# Interface mutations in a minibinder against a Flavobacteriaceae beta-lactamase family protein

The target was a beta-lactamase family protein from Flavobacteriaceae, and the sequence used may represent a single domain of it. The binding site consisted largely of loops, with contributions from helices and strands, and presented both aromatic and charged side chains.

Target sequence: MNLTQYMFLAFLSFTISCCYAQKDIDAFLKEQHQNGKLNGNILVIKEGKTLYNQSFGYANATKTEKLTKNHRFNIGSIYKEFPAVAIMQLQEKGMLNTDDKITKYLDNLPQWAQQISITQLLQYSSGLPRVNWGKYFKNNQNITENDLFKDLSAIKELEFQPGTDYIYTNYSPLLLIKIIEQVTQLDYTTYLHKHIFEPFGLTSTILNQQYPYLNTPLMAIPFDDNFKQDQYKFNVPYLLMAATVGDLSQWLQQLHTFKIINKESLRFISNKFEKEGNVQAPLGFCDWQDGVVLEHSHHGSSGNYEGIIRRFPKEKLMIIILTNQKHGNVRDLSNRIHEIVR

Starting minibinder, 92 residues: VDVSQRRSQGLIVASSTSPDAAAQKRAYDLIKLLKRMGKAEFNDDFFDFLFDYLPKELKDSKRFANMTDEDIEKEAERALREYEEWKKKKGR

In silico complex, binder last:
């Protein structure tokens, strides 16, 4: 068998395998949808090409709008990648250093702020407590960013000395965002559009001003198993980032080219605070071996939104799942897809 | 505040207290089971309790992530017992 014959047979075998993988993914996901376990969008990219791109179910609780690939979903905690990347962009420009104490950039914080570095915000090792969501929900008030900052400013002492333990908290990104705004003199939403979304092709990604949304086009609305819409109220834009599966695939692609931030910066925000039980870096799970990324994965949830992004560079594989009806299963769905395409 | 609103709020608390997908799934399963048990009456006091309880328990994400269905049932029973103690403290 000559070289041309080997290349043809390898090409044919690859094409046949892709057809079976696409069909097996489709059969699996259709079954999940038929069983009431999937309302959302799935994108799978293999070898730089779309292997699977489908929408299942409805964009709204009234079942009057079907999902399309162009619908936006709140991405939950996946949003935390963006302020971390923005901080690293600013460090690369010499505008800040992650070793700096946050009081170098922020005024009007209590004495405890003098102890906290930007690195400790990035790694959730600052000693800041969790947001007291129960307080806000008890009053049935629309929650604002100013409400969060008032409660943060009222904290008298940290939960632990910075750098000695971890607490996963939405206060850390809030302070990172205030630093970004102080250093750049730009509103955070403006910074993201100008320096991340537009330059790197995230053409449909936005920060909503509030939930319930006001006239946001192509926005998937969150609802439960009974098709009842989520009943919370927010006016906290940094918690209301919304993206398409297409834009998140672009994010994963562009981030790992080292054009958004360099390799050293990406490796830095891949690091979690090293303590037993901690599983999360600013990039979620971003595992490095021998100077290369083996996997970048990040799960997000907010109310009945649930999603996951996964990139396996050696396998040339990306899996993106965004849902607006939470079943707790997006990781399991992504694992089954991964098994099918391996 | 109605039960549906409190449920939506409970999901935000669960998702905001742990970065771990498996721990969040188990916390979601716990909330659903507590709703089905019905006997606790999903009222404002019970949700105030849950907003205190879940963040404390979810700090150890590995424990929640590794819970079986039987463990979730035991956790639900424990949560209800702690709720009764919590009510006594508040009602005095």
């Amino acid at each position: 068998m000559n070289l041309t014959q080997y290349m043809f047979l390898a090409f044919l075998s690859f094409t046949i395998s892709c057809c079976y993988a696409q069909k097996d993914i489709d059969a699996f996901l259709k079954e999940q949808h038929q069983n009431g376990k999937l309302n959302g969008n799935i994108l799978v990219i293999k070898e730089g090409k779309t292997l699977y791109n489908q929408s299942f179910g409805y964009a709204n609780a009234t079942k009057t709008e079907k999902l399309t690939k162009n619908h936006r979903f709140n991405i939950g905690s996946i949003y935390k990648e963006f302020p971390a990347v923005a901080i690293m962009q600013l460090q690369e420009k010499g505008m800040l250093n992650t070793d700096d104490k946050i009081t170098k950039y922020l005024d009007n914080l209590p004495q405890w702020a003098q102890q906290i570095s930007i690195t400790q915000l990035l790694q959730y090792s600052s000693g800041l407590p969790r947001v007291n969501w129960g307080k806000y929900f008890k009053n049935n008030q629309n929650i604002t960013e100013n409400d969060l900052f008032k409660d943060l400013s009222a904290i008298k002492e940290l939960e632990f000395q910075p750098g000695t333990d971890y607490i996963y908290t939405n206060y850390s990104p809030l302070l990172l965002i205030k630093i970004i705004e102080q250093v750049t003199q730009l509103d955070y939403t403006t910074y993201l559009h100008k320096h991340i979304f537009e330059p790197f092709g995230l053409t449909s990604t936005i920060l909503n001003q509030q939930y319930p949304y006001l006239n946001t086009p192509l926005m998937a609305i969150p609802f439960d198993d009974n098709f009842k819409q989520d009943q919370y109220k927010f006016n906290v834009p940094y918690l209301l980032m919304a993206a398409t599966v297409g834009d998140l695939s672009q994010w994963l692609q562009q981030l790992h080219t080292f054009k958004i931030i360099n390799k050293e910066s990406l490796r830095f925000i891949s690091n979690k605070f090293e303590k037993e039980g901690n599983v999360q870096a600013p990039l979620g799970f971003c595992d490095w071996q021998d100077g290369v990324v083996l996997e970048h994965s990040h799960h997000g949830s907010s109310g009945n939104y649930e999603g996951i992004i996964r990139r396996f560079p050696k396998e040339k594989l990306m899996i993106i799942i965004l849902t607006n009806q939470k079943h707790g299963n997006v990781r399991d769905l992504s694992n089954r897809i991964h098994e099918i395409v391996r | 505040v109605d039960v549906s609103q409190r449920r939506s709020q409970g999901l935000i608390v669960a998702s905001s207290t742990s970065p771990d997908a498996a721990a969040q799934k188990r916390a979601y399963d716990l909330i659903k089971l507590l709703k089905r048990m019905g006997k606790a009456e999903f009222n404002d006091d019970f949700f105030d309790f849950l907003f205190d309880y879940l963040p404390k328990e979810l700090k150890d994400s590995k424990r929640f992530a590794n819970m079986t269905d039987e463990d979730i049932e035991k956790e639900a029973e424990r949560a209800l017992r702690e709720y009764e103690e919590w009510k006594k403290k508040k009602g005095r």

In the starting design, binder helix 1 lay against target W133, F137, Y232 and F234. The following loop and helix 2 met target Y168, H299, R331 and the K326–G328 segment, while helix 3 reached target G134, F137 and K138.

All structures and binding outcomes here were computed, with no measured affinities behind them. Each mutant was made from, and compared with, the best design up to that point, called the parent. Mutations always refer to the binder.

## I12F/D48N

The I12F/D48N mutant was predicted to bind far more weakly than the starting design. In the parent, binder I12 sat among target F137, Y232 and F234, and binder D48 formed a salt bridge with target K138. The mutant could not be placed reliably on the target. Phenylalanine may have crowded the aromatic cluster, and asparagine lacked the charge for the bridge, but these effects were not separated.

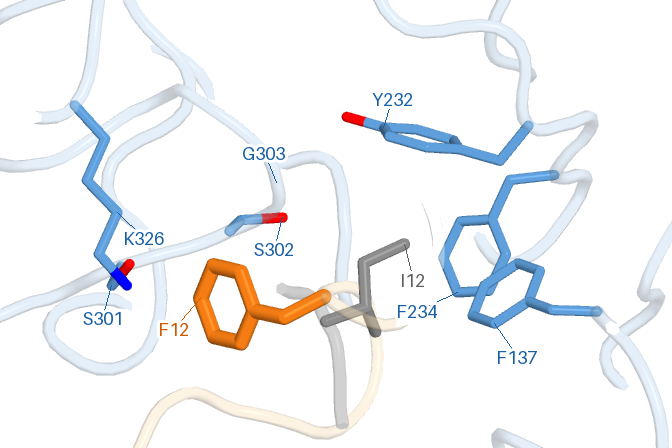
I12F near target F137, Y232 and F234, with the old side chain in gray, the new one in orange and target residues in blue. These views use one predicted model apiece and draw its polar contacts as dashes; only those that persist from model to model count as bonds in the text.

## D48N/K59E

Combining D48N with K59E gave a mutant that ranked far worse. Binder D48 and K59 had formed salt bridges with target K138 and D165, respectively. The mutations neutralized the first binder charge and reversed the second, and no dependable binding geometry emerged. Poorer charge complementarity along helix 3 was a plausible cause.

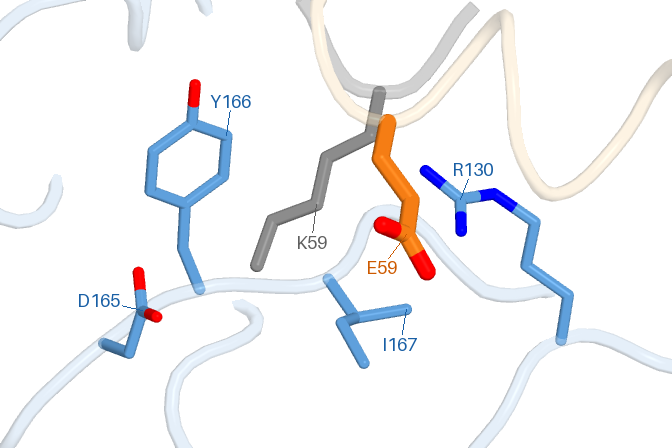
K59E, with the mutant overlaid on the parent's pose, near target R130 and D165.

## S8R/K32I

S8R/K32I was expected to be a much weaker binder. The small binder S8 had rested against target D230 and Y232, while binder K32 paired with target D225. The mutant's position was uncertain. Although arginine could in principle pair with target D230, it may have been too large for this space, and isoleucine could not replace the lysine's salt bridge.

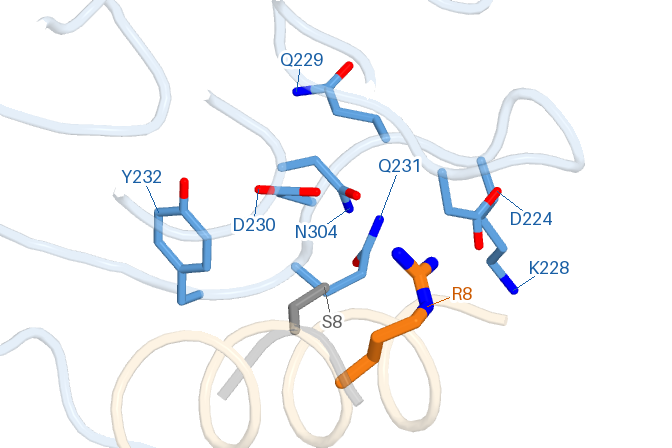
S8R, superimposed on the parent's pose, among target D224, D230 and Y232.

## S16L/D20L/K25N

The triple mutant S16L/D20L/K25N ranked far below the parent. Binder S16 had hydrogen-bonded to target W133, while binder D20 and K25 had touched target V279 and G328, respectively. Leucine at position 16 could not make that hydrogen bond, but without a trustworthy model of the complex, the loss could not be traced to any one mutation.

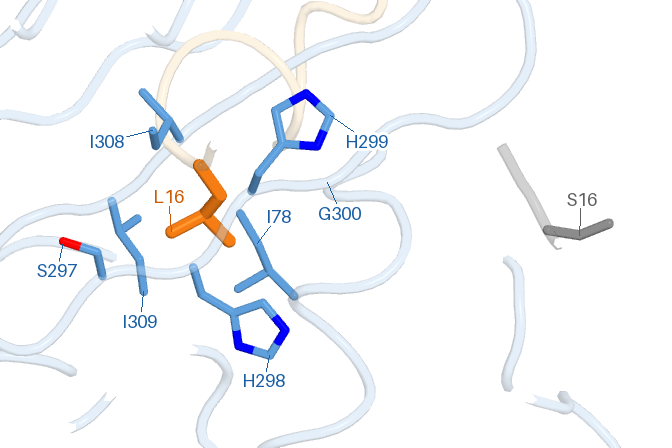
S16L, overlaid on the parent's pose, with target I78, H298, H299 and I308.

## S16T/K25Y

Much weaker binding was predicted for S16T/K25Y. Threonine kept a hydroxyl but added a branch at the position facing target W133, and tyrosine put a rigid ring where the flexible binder K25 had lain against target G328. Either could have disturbed a close fit, although the mutant's contacts could not be established.

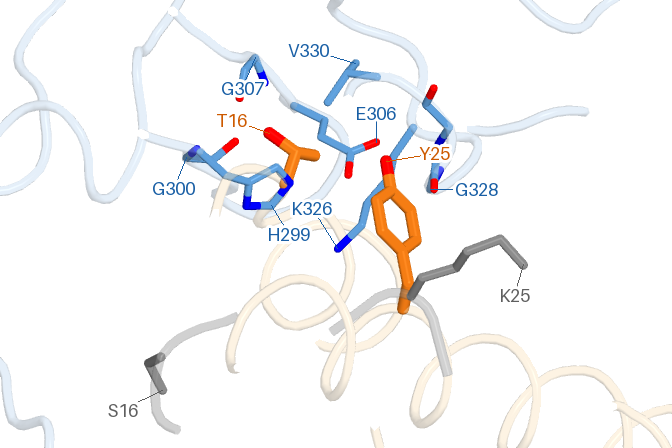
K25Y and S16T, superimposed on the parent's pose, with target H299, K326 and G328.

## Q9I/I12V/F51E

Q9I/I12V/F51E was predicted to bind far worse. Binder Q9, I12 and F51 had all contacted target F137, and F51 had also covered target G134. No reliable complex was obtained. Shortening residue 12 and replacing an aromatic ring with a carboxylate probably weakened the nonpolar packing around target F137, though the share of each mutation was unknown.

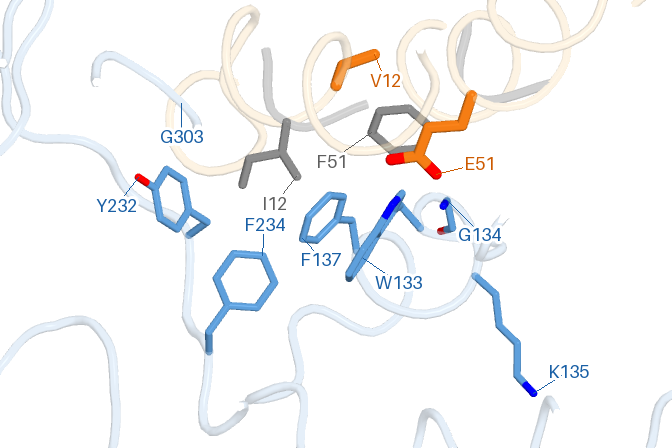
I12V and F51E, overlaid on the parent's pose, around target G134, F137, Y232 and F234.

## D20L/K25N

D20L/K25N also ranked far worse, leaving the starting design as the parent. The mutant had no well-defined placement, so this pair was enough to cause a large loss without S16L. Asparagine may have been too short to reach target G328. Alternatively, the aspartate beside target V279 may have stabilized the start of binder helix 2, a role that leucine fills poorly.

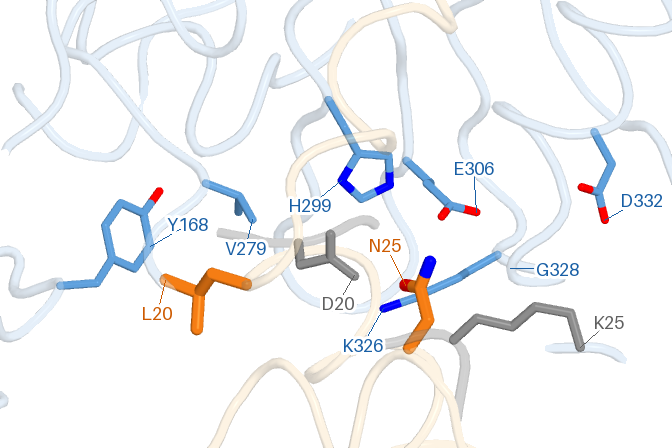
K25N and D20L, superimposed on the parent's pose, with target Y168, V279 and G328.

## S8A/A21P/F64W

S8A/A21P/F64W was predicted to bind far more tightly and became the parent. Binder A8 kept the contacts with target D230 and Y232, and binder P21 kept those with target H299 and R331. Residue 64, in helix 4, had no persistent target contact before or after. Elsewhere, binder I12 gained a contact with target G303.

Such similar contacts did little to explain the large gain. Alanine favors helices more than serine does, proline often suits the start of a helix, and tryptophan could have altered packing within the binder. A better preorganized fold was therefore one possibility, but no single mutation could be credited.

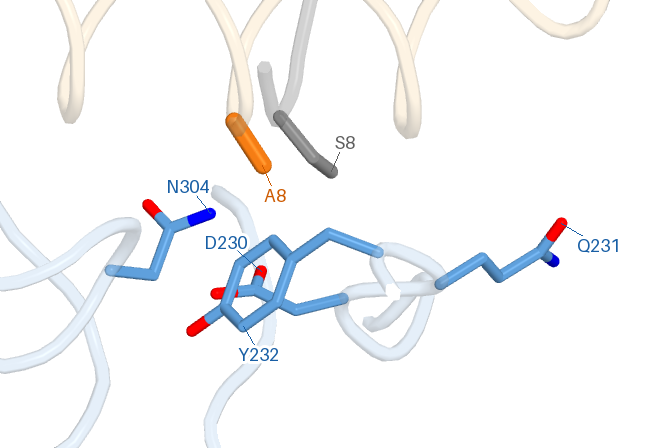
S8A beside target D230, Q231, Y232 and N304.

## A40V/K89R

Against the new parent, A40V/K89R ranked far worse. Neither binder A40, in a loop, nor binder K89, in helix 5, had consistently touched the target, yet the mutant could not be positioned with confidence. Interface contacts did not explain this result.

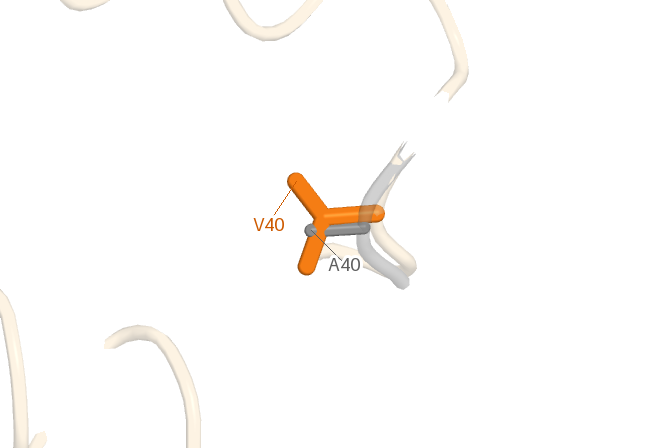
A40V, overlaid on the parent's pose, with no target residue near enough to be drawn.

## P19F/K25V/D52Q

The P19F/K25V/D52Q mutant was expected to be a far weaker binder. In the parent, binder P19 nestled against target Y168 and Q280, binder K25 met target G328, and binder D52 formed a salt bridge with target K138. The mutant's binding mode was unresolved. A less rigid loop, a shorter side chain at position 25 and the missing charge at position 52 could each have contributed.

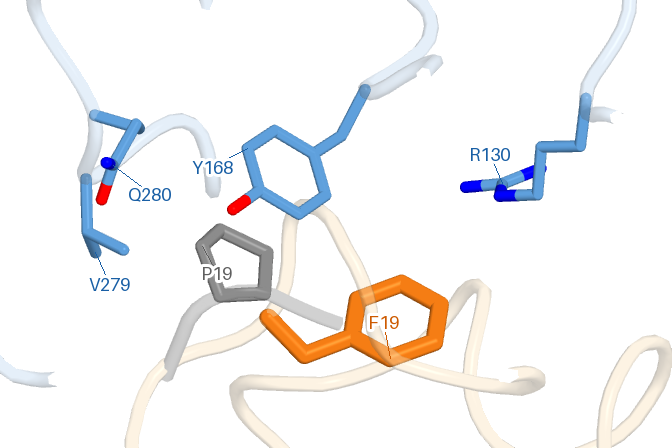
P19F, superimposed on the parent's pose, near target R130, Y168, V279 and Q280.

## K35E/A40V

K35E/A40V was predicted to bind far better, and both mutations were carried forward. Neither position made lasting contact with the target before or after. Elsewhere, binder R7 gained a salt bridge with target D224, and binder I12 lost a contact with target W133.

The benefit was presumably indirect, perhaps through a change in the binder's charge balance or helix packing. Because A40V had also appeared in the much poorer A40V/K89R, the accompanying mutation evidently mattered, but K35E was not tested alone.

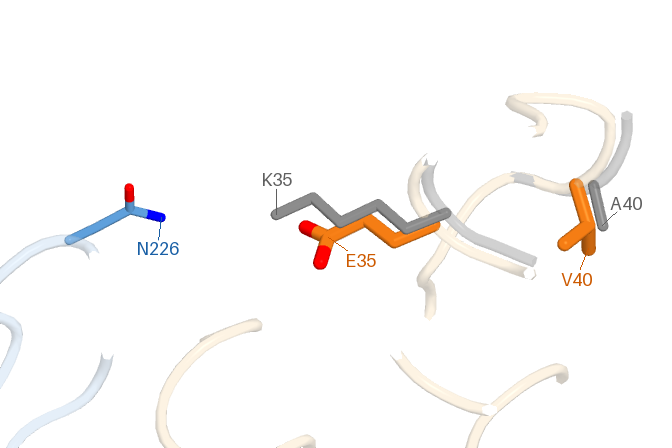
K35E and A40V, shown with target N226.

## S16M/P21T

S16M/P21T ranked far worse than the updated parent. Binder M16 lay against target W133 but lacked the hydrogen bond that serine had made, and binder V13 gained a contact with the same ring. Binder T21 still touched target H299 and R331. The added nonpolar contact apparently did not compensate for losing the hydrogen bond, the proline's rigidity, or both.

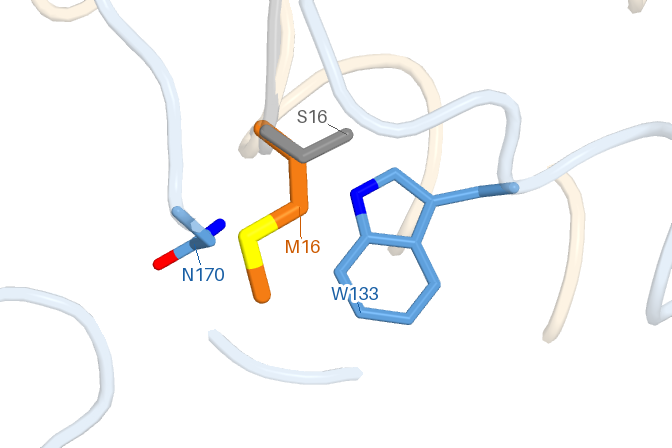
S16M beside target W133 and N170.

## Q24V/Y28L

For Q24V/Y28L, predicted binding was far weaker. Binder Y28 had lain along target K326, H327 and G328 and hydrogen-bonded to the K326 backbone, whereas binder Q24 only grazed target H299, S301 and K326. The mutant gave no convincing complex. Loss of the tyrosine's ring and hydroxyl was a likely factor, although valine might also have destabilized helix 2.

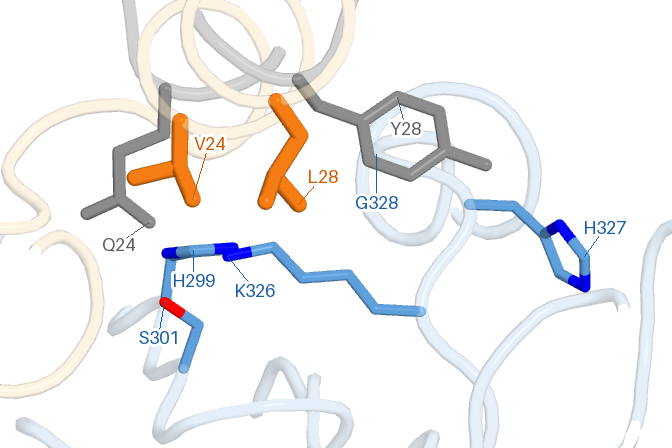
Y28L and Q24V with target H299, S301, K326, H327 and G328.

## S4A/P21A/Q24D

S4A/P21A/Q24D was predicted to bind much worse. Binder A4 stayed against target K228 but lost the hydrogen bond to target D224, and binder A21 retained the proline's contacts. Binder D24 contacted target H299 and formed a salt bridge with target K326, but also lay close to the acidic target E306. Repulsion there may have offset the new bridge, adding to any cost of the other mutations.

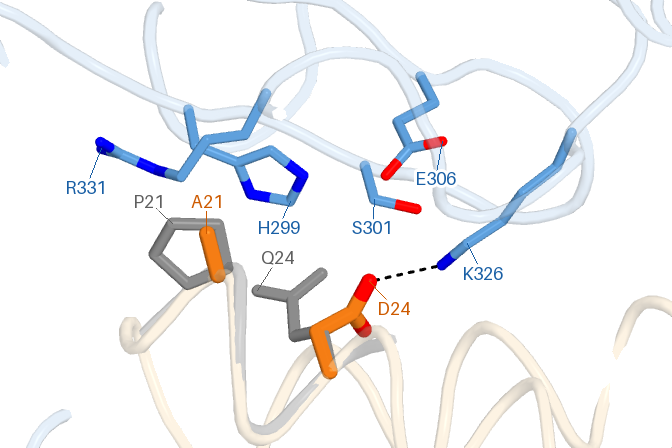
Q24D and P21A near target H299, E306, K326 and R331.

## A8K/S15N/K25L

A8K/S15N/K25L ranked far below the parent. Binder K8 no longer held against target D230 and Y232, and binder N15 lost the serine's hydrogen bond to the target S301 backbone, while binder L25 still reached target G328.

The binder shifted on the target. Its S4 lost target D224 and K228, and its Q5 lost a hydrogen bond to target N140. Binder R6 now touched that asparagine, and binder Q9 engaged target D230 and the Q231 backbone. Together with S8R/K32I, this suggested that long side chains at position 8 interfered with the seating of helix 1.

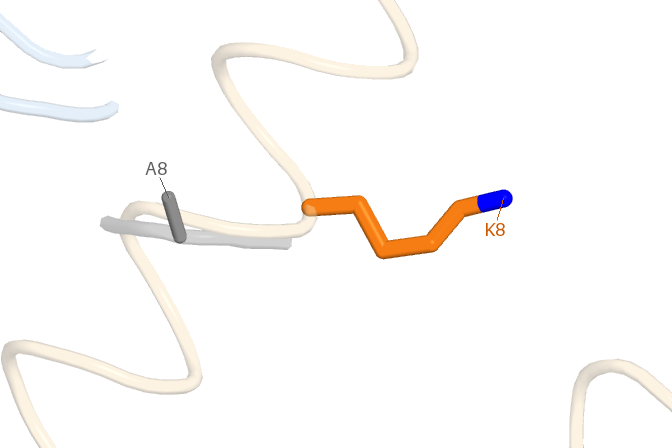
A8K, with the parent overlaid on the mutant's pose and no target residue near enough to be drawn.

## S4A/P19A/P21A

The S4A/P19A/P21A mutant was expected to bind far more weakly. It lacked the hydroxyl that had bonded to target D224, the proline against target Y168 and Q280, and the proline against target H299 and R331. Its placement was unreliable. Besides losing contact surface, the turn into binder helix 2 may have become more flexible.

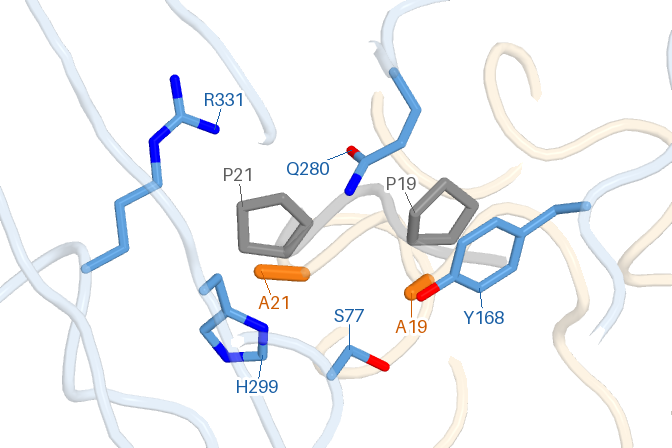
P19A and P21A, superimposed on the parent's pose, with target Y168, Q280, H299 and R331.

## I12Y/Q24L/D52W

Far worse binding was predicted for I12Y/Q24L/D52W. Binder Y12 kept target F137, F234 and G303 and added W133 and S302, but lost Y232. Binder L24 only brushed target H299, and binder W52 gave up the salt bridge to target K138 without finding a stable contact. Binder F51 also lost target K138, while binder V13 and K25 gained target W133 and D332, respectively. The new contacts seemingly failed to offset an altered fit at position 12 or a looser hold by helix 3.

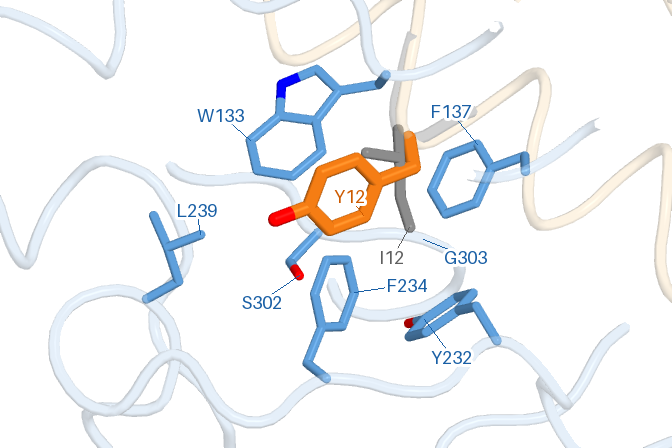
I12Y among target W133, F137, Y232, F234, S302 and G303.

## S8A/A21P/K35E/A40V/F64W and the preferences of the site

The best design overall carried S8A/A21P/K35E/A40V/F64W. It ranked far better than the starting design, and its interface was predicted with confidence.

Final sequence: VDVSQRRAQGLIVASSTSPDPAAQKRAYDLIKLLERMGKVEFNDDFFDFLFDYLPKELKDSKRWANMTDEDIEKEAERALREYEEWKKKKGR

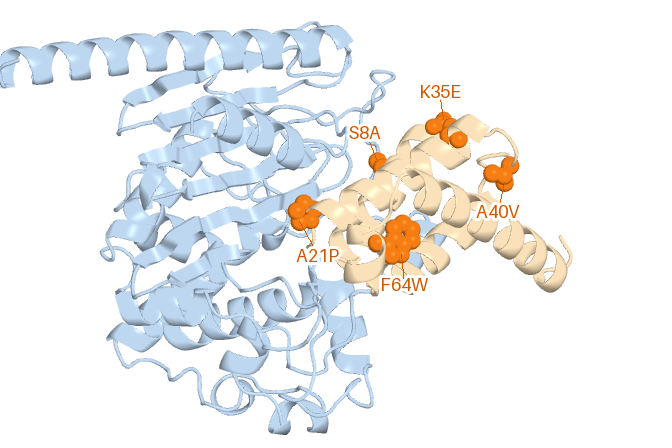
The whole final complex, with the target in pale blue, the binder in pale orange and side chains that differ from the start as orange spheres.

Because every mutant combined mutations, the preferences at single positions remained inferences. The predictions favored a closely seated helix 1, with a small residue at binder position 8, isoleucine at 12 against target F137, Y232 and F234, and serines at 15 and 16 bonding to the target S301 backbone and W133. Beyond that helix, they favored prolines at binder positions 19 and 21, tyrosine at 28 along target K326–G328, and phenylalanine at 51 against target F137. Complementary charges surrounded these contacts, with binder R7, K32, D52 and K62 paired to target D224, D225, K138 and E276, respectively. Binder E35, V40 and W64 accompanied large predicted gains without persistent target contact, so positions outside the interface also merited attention.

The predictions disfavored combinations that enlarged binder residues 8, 12, 15 or 16, replaced the prolines or K25, removed the aromatic rings at 28 or 51, neutralized the acids facing target K138, or placed an acid near target E306. Overall, they favored compact, closely fitting side chains with intact hydrogen bonds and salt bridges over added bulk at the interface.